Side-chain choices in a minibinder against a bacterial NO VEIN C-terminal domain protein

The starting design was an 81-residue helical minibinder that laid its second and fourth helices against a helical surface of the target, a bacterial Protein NO VEIN C-terminal domain-containing protein.

Target sequence: MEFKATKHQVARSAMPDAEAFNRMYLVKNVSRLRATYQIRLLAFKAVDKGIQLVLRVPETCVFDDSLIDLMKKCGKSVARENY

Starting binder sequence: DRALLEERLKGKSPRDQLRLTLMFDTMEAMNDKLARRGISLREFAEQAFYWIDVLGISISTVMDMMDQIVKALSGDGDDDQ

Backbone model:
């Protein structure tokens, strides 16, 4: 018997790339990043649950104003980590 | 249109004001999907605030419901968009 329910779990949320005890990681290999739906939803969850969303991006990645504004609103709940 | 948001923030705690602001910003981020289905952002936001302010549904629960709606709009029907 094969369960395929996990394939269609579209409910709940945008998924982070990795989770740790008090952190969610989202890795974006891009040169520019804006406050997409995915990022905004994960940022809300970070604020709501008292955990941190870490955006792992290349050192050269430029954040658009929308993302800068979001991070200002969220304070420590959303952080940047270069790779 | 942010006037709806600002009216609904009145009297809320700073934490709830942040959570409601993030909720509304997330609705704006999906506005293209809503518009393709004939759903106005204002009507969608008013429904969410009704759930919160009148029915007492938690902001967290409303956000989960919104995410389910977004997934359904983007859903398995690739040809819808």
């Amino acid at each position: 018997m094969e369960f395929k329910a996990t394939k269609h779990q579209v409910a709940r949320s945008a998924m982070p790339d990795a989770e740790a005890f008090n952190r969610m990681y989202l890795v974006k290999n891009v040169s520019r990043l804006r406050a997409t739906y995915q990022i905004r939803l994960l940022a809300f969850k970070a604020v709501d649950k008292g955990i941190q969303l870490v955006l792992r991006v290349p050192e050269t990645c430029v954040f658009d104003d929308s993302l800068i504004d979001l991070m200002k609103k969220c304070g420590k709940s959303v952080a940047r980590e270069n790779y | 249109d942010r006037a709806l948001l600002e009216e609904r923030l009145k009297g809320k705690s700073p934490r709830d004001q942040l959570r409601l602001t993030l909720m509304f910003d997330t609705m704006e981020a999906m506005n293209d999907k809503l518009a393709r289905r004939g759903i106005s952002l204002r009507e969608f936001a008013e429904q969410a605030f009704y759930w919160i302010d009148v029915l007492g549904i938690s902001i967290s629960t409303v956000m989960d419901m919104m995410d389910q709606i977004v997934k359904a709009l983007s859903g398995d029907g690739d040809d819808d968009q």

All structures and binding effects described here were predicted by computation, and none was measured in a laboratory.

On binder helix 2, L18 and L22 lay against target V47, with L22 also reaching F44 and C74. Binder R19 and D25 formed salt bridges with target D48 and K73, respectively, while T26 and A29 touched target Y37. From helix 4, I59 and M63 met target F44, S60 hydrogen-bonded to target D48, and D67 and V70 engaged target Y37. Each design below was made from, and compared with, the best one so far, called the template.

Design 1. With L18->Y, the binder was predicted to bind far worse. In the template, this helix 2 leucine rested against target V47 and K73. The tyrosine variant could not be placed reliably on the target, so its contacts were unknown. A long, rigid ring may have been too much for a space that suited leucine.

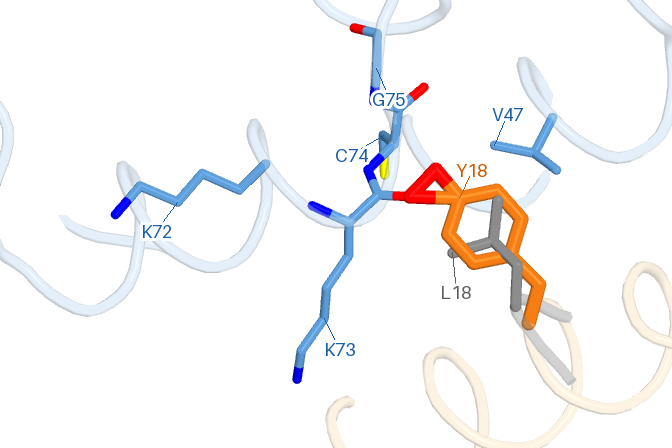
Binder mutation L18->Y near target V47, K73 and C74, with the old side chain in gray, the new one in orange and target residues in blue. Only one of the repeated predictions is pictured each time, with dashes for its possible hydrogen bonds; the text goes by what most predictions agree on, which may be fewer bonds.

Design 2. The mutation L22->F lowered predicted affinity sharply. Leucine had sat in the nonpolar patch formed by target F44, V47 and C74, and with phenylalanine no dependable binding arrangement emerged. Since both side chains are hydrophobic, size and shape were the likelier problem.

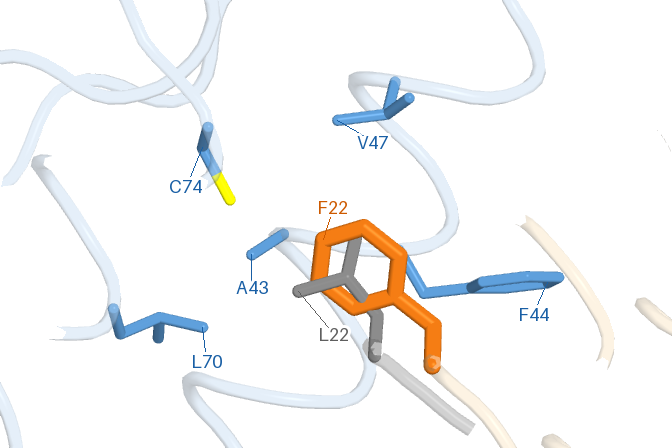
Binder mutation L22->F among target A43, F44, V47, L70 and C74.

Design 3. The pair L22->F + K71->I was far inferior by the score. Binder K71, on helix 4, had made no consistent contact with the target, and the new complex was too uncertain to interpret. L22->F had been enough to cause a large loss alone, and the added isoleucine did not rescue it.

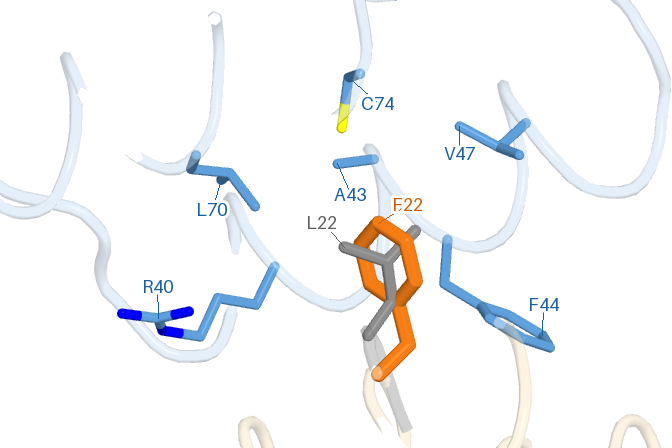
The L22->F mutation of the paired design, with target R40, F44, V47 and C74.

Design 4. For L22->A, predicted affinity was far lower, and the binder's placement was again uncertain. Alanine's methyl group probably could not reach target F44, V47 and C74 as leucine had. Together with the phenylalanine result, this suggested a site that needed filling but had little room to spare.

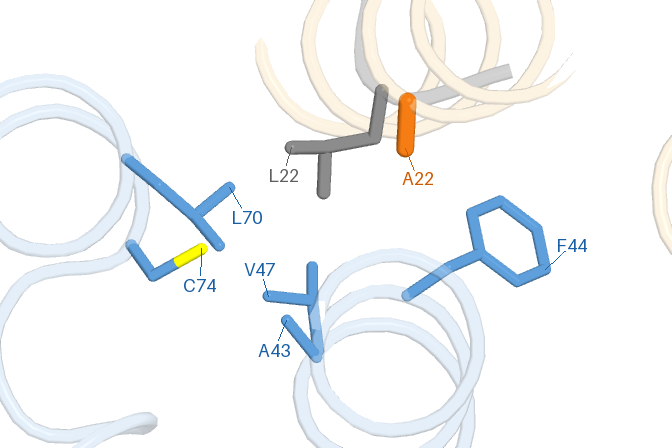
Binder mutation L22->A, overlaid on the template's pose beside target F44, V47 and C74.

Design 5. D25->N was expected to hurt binding. Replacing this helix 2 carboxylate with a neutral amide removed the salt bridge to target K73 and left a backbone hydrogen bond with target R40. Binder R2 no longer lay near the like charge of K73, but that relief apparently did not make up for the lost ion pair.

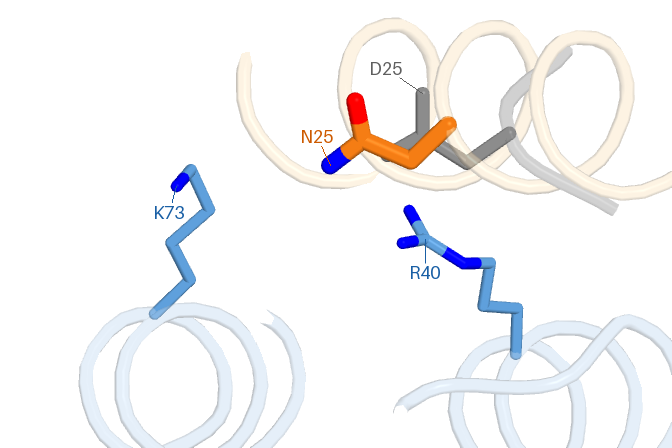
Binder mutation D25->N with target R40 and K73.

Design 6. Predicted affinity decreased with A29->R. The small helix 2 alanine had touched target Y37. Arginine kept that contact and reached target R40, while binder R19 and M63 gained packing elsewhere. It also brought a positive charge close to target R34, and repulsion plausibly outweighed the extra contact.

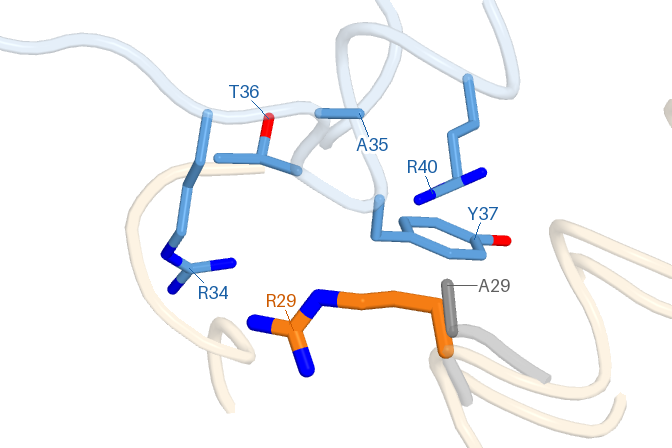
Binder mutation A29->R near target R34, Y37 and R40.

Design 7. The combination L22->Y + V70->M was predicted to bind far worse. It altered both the leucine facing target F44, V47 and C74 and the helix 4 valine facing target Y37, and it gave no trustworthy model of the complex. The earlier losses at position 22 made tyrosine the natural suspect, although the methionine's share could not be separated.

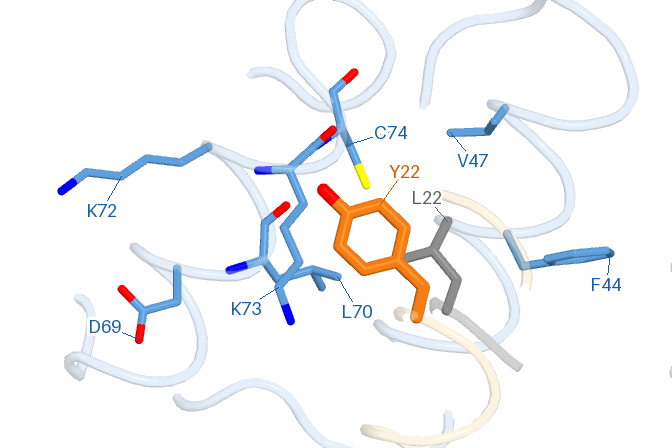
Binder mutation L22->Y, superimposed on the template's pose near target F44, V47, K73 and C74.

Design 8. R19->F was inferior by the score. This helix 2 arginine had both leaned on target F44 and formed a salt bridge with D48. Phenylalanine touched target F44, V47 and D48 but offered no charge. The binder also shifted, taking its L18 and L22 out of contact with V47, so the cost probably included disturbed packing as well as the missing bridge.

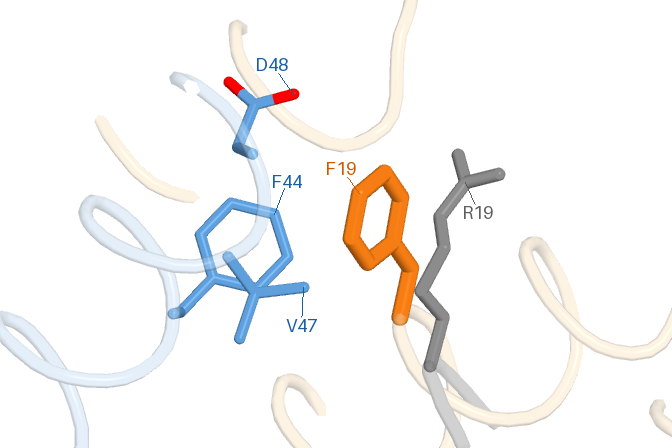
Binder mutation R19->F beside target F44, V47 and D48.

Design 9. K71->R left predicted affinity about the same. Neither lysine nor arginine at this helix 4 position held a lasting contact with the target. Binder T26 gained a contact with target R40, to no evident benefit, and the mutation was not kept.

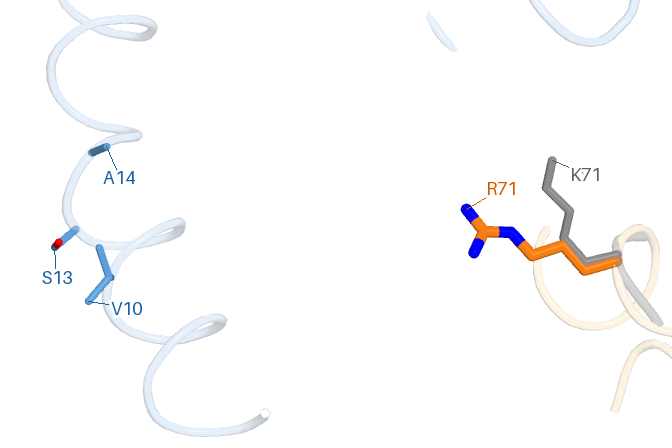
Binder mutation K71->R with target V10, S13 and A14.

Design 10. D76->T was expected neither to help nor to hurt. This binder loop position did not engage the target consistently before or after the change, which probably explained why losing its charge mattered little. The starting design remained the template.

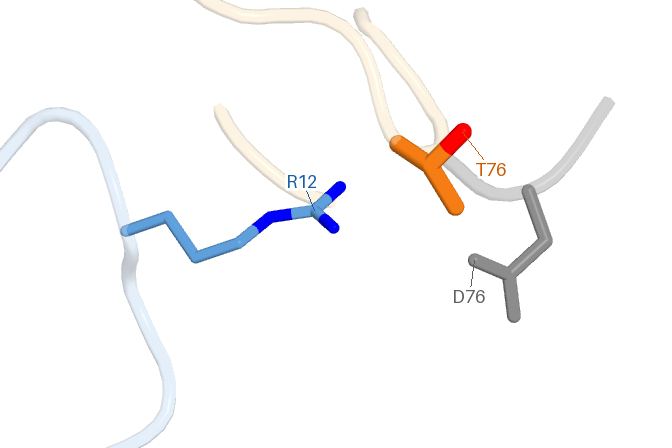
Binder mutation D76->T and target R12, with the old binder overlaid on the new pose.

Design 11. With D25->E, the binder was predicted to bind far better. Aspartate had paired only with target K73, whereas glutamate, longer by a methylene group, bridged to both R40 and K73. Binder T26 also gained contact with R40, and binder R2 was no longer close to K73. Those side effects had appeared separately in designs 9 and 5 without a gain, so the acid's longer reach was the likeliest cause. This design became the template.

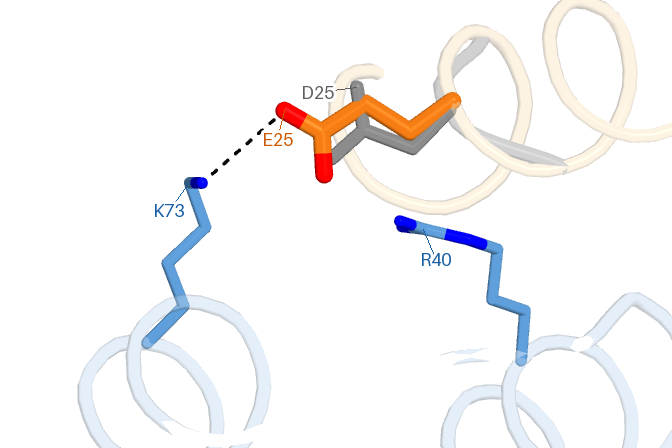
Binder mutation D25->E with target R40 and K73.

Design 12. Predicted affinity was lower with M63->Y. The helix 4 methionine had lain against target F44, and tyrosine touched both L41 and F44. The binder moved, however, and its A29 exchanged contact with target Y37 for R40. The stiff ring may have forced a poorer overall fit than the flexible methionine allowed.

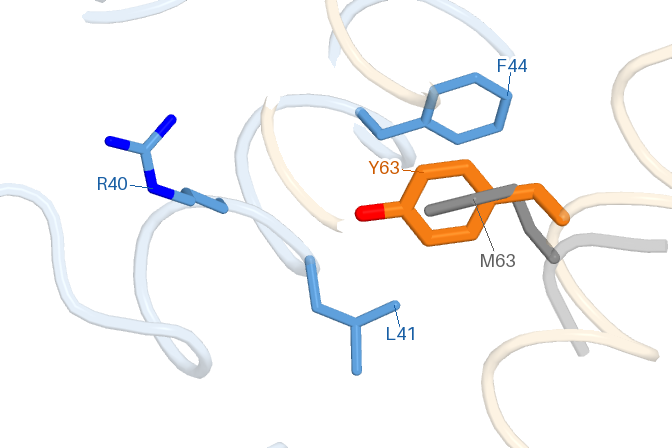
Binder mutation M63->Y near target R40, L41 and F44.

Design 13. E25->Q + D64->Y caused a large decrease in predicted affinity. Glutamine only grazed target R40 and K73, where glutamate had formed salt bridges. On helix 4, D64 had been in marginal contact with target K45, and tyrosine found no regular partner. Loss of the charge at position 25 was a likely contributor, in keeping with design 5, but neither mutation was tested alone.

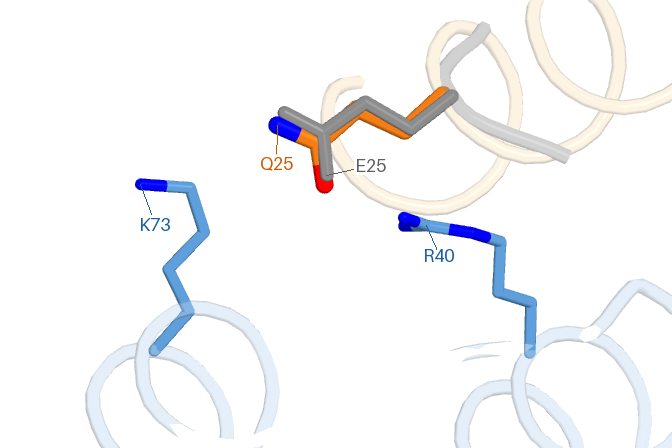
Binder mutation E25->Q with target R40 and K73.

Design 14. The I59->Q variant was predicted to bind worse. Glutamine on helix 4 still touched target F44, and binder M63 gained contact with target L41, but neighboring binder S60 lost its hydrogen bond to target D48. That loss, along with a polar amide replacing hydrocarbon beside the aromatic ring, may have accounted for the decline.

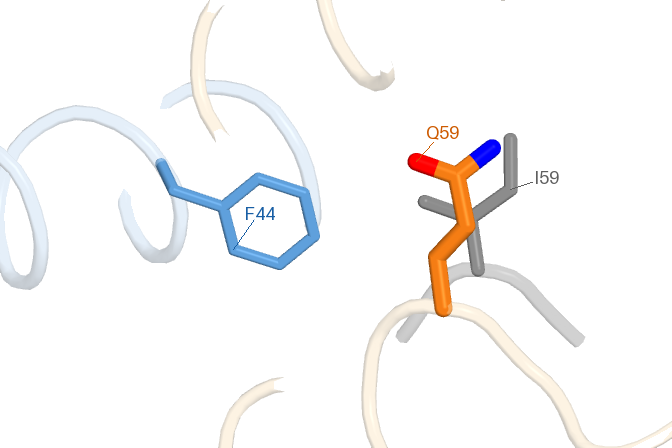
Binder mutation I59->Q beside target F44.

Design 15. Predicted affinity increased greatly with V70->H. Valine and histidine both rested against target Y37, so the contacts alone did not explain the gain. One possibility was that the flat imidazole ring matched the tyrosine better than a short, branched side chain did. The new template carried E25 and H70.

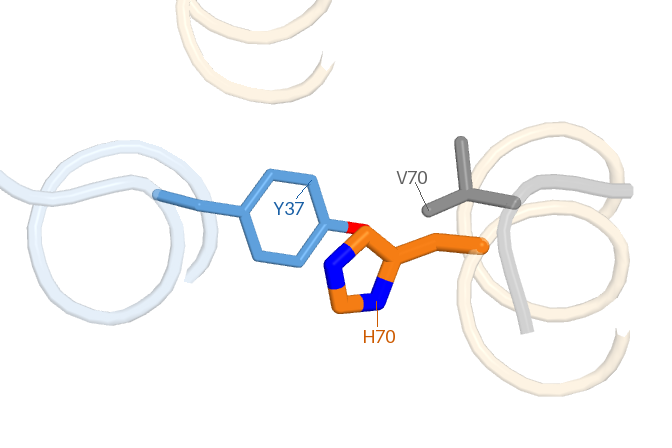
Binder mutation V70->H beside target Y37.

Design 16. L18->V + D67->Y was expected to hurt binding severely. The shorter valine scarcely reached target V47 and K73. Tyrosine on helix 4 touched target Y37 and L41 but lacked the aspartate's hydrogen bond to Y37. The binder shifted and, despite some new packing, lost the salt bridge from its E25 to target R40 and the hydrogen bond from its S60 to target D48. Either mutation, or both, could have driven the rearrangement.

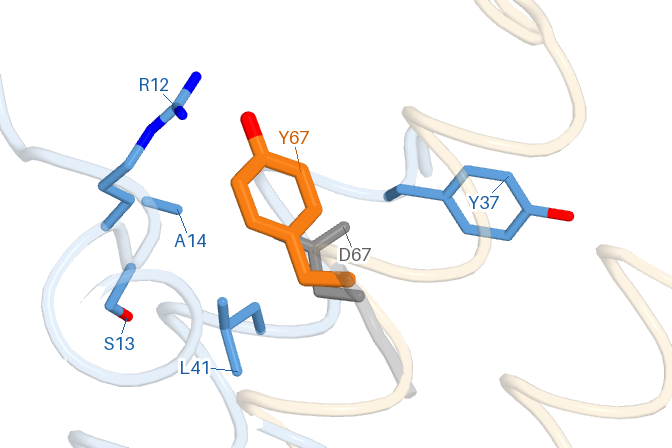
Binder mutation D67->Y near target Y37 and L41, with the old binder superimposed on the new pose.

Design 17. The pair R15->Y + M66->V was superior by the score. On helix 2, Y15 preserved the hydrogen bonding that R15 had made to the backbone of target V47 and D48, and it added packing against V47. On helix 4, M66 had brushed target Y37 and L41, while valine brushed only Y37. Binder R19 and M63 also gained packing against target D48 and L41, respectively. A closer fit was a plausible reason, though neither mutation could be credited alone. Both entered the template.

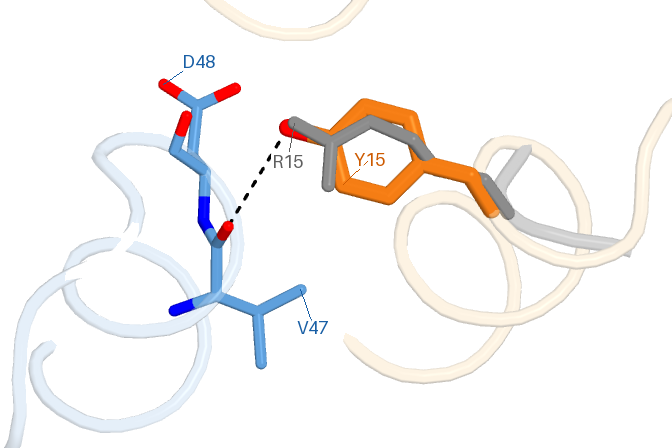
Binder mutation R15->Y with target V47 and D48.

Design 18. For R19->E, predicted affinity was far lower. Arginine had lain against target F44 and D48 and paired with the latter's charge, whereas the glutamate variant had no reliable position on the target. Reversing the charge presumably turned attraction to D48 into repulsion, consistent with the milder loss when design 8 put a neutral residue there. The template was retained.

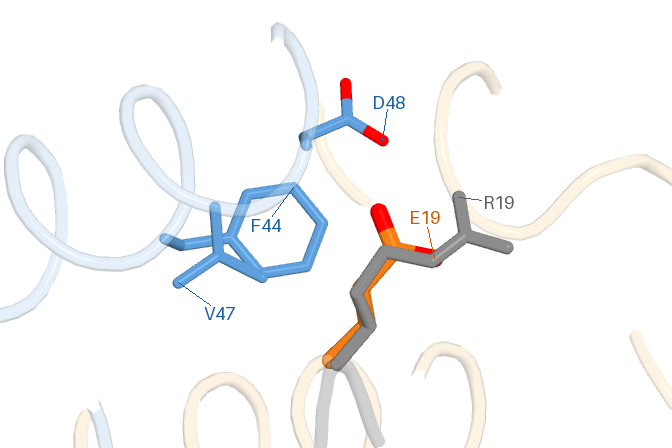
Binder mutation R19->E, overlaid on the template's pose beside target F44, V47 and D48.

The best design overall was design 17, which carried R15->Y + D25->E + M66->V + V70->H and was predicted to bind far better than the starting design.

Final binder sequence: DRALLEERLKGKSPYDQLRLTLMFETMEAMNDKLARRGISLREFAEQAFYWIDVLGISISTVMDMVDQIHKALSGDGDDDQ

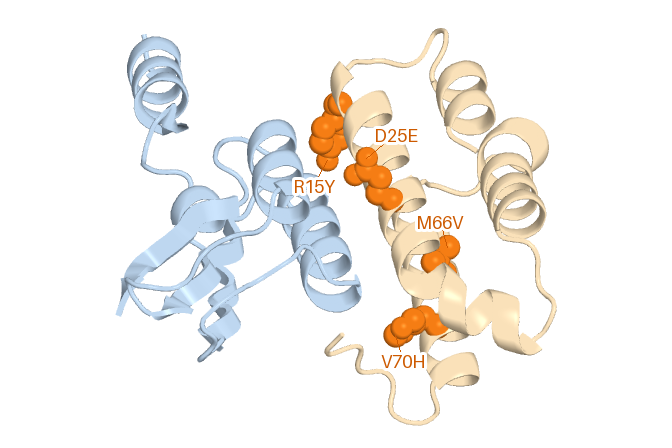
The whole final complex, with the target in pale blue, the binder in pale orange and the side chains that differ from the start as orange spheres.

The predictions favored a binder that covered target Y37, L41, F44 and V47 with closely fitted side chains. Leucine was preferred at binder positions 18 and 22, near target V47, as were isoleucine at 59 and methionine at 63, against target F44. Histidine at binder position 70 suited target Y37 much better than valine did. Tyrosine at 15 and valine at 66 were favored as a pair.

Around this core, the predictions favored complementary charges: arginine at binder position 19 for target D48, and glutamate at 25, long enough to reach both target R40 and K73. The final model also held hydrogen bonds from binder S60 to target D48 and from binder D67 to target Y37, plus a salt bridge from binder D64 to target K45, although their separate contributions were not established. The single mutations at binder positions 71 and 76 made little difference.

The changes to avoid, by these predictions, were aromatic rings at binder positions 18, 22 and 63, a very small side chain at 22, a polar amide at 59, loss of the matching charge at 19 or 25, and a positive charge at 29 near target R34. Extra contact was generally not favored when it came with a displaced binder or the loss of an existing salt bridge or hydrogen bond.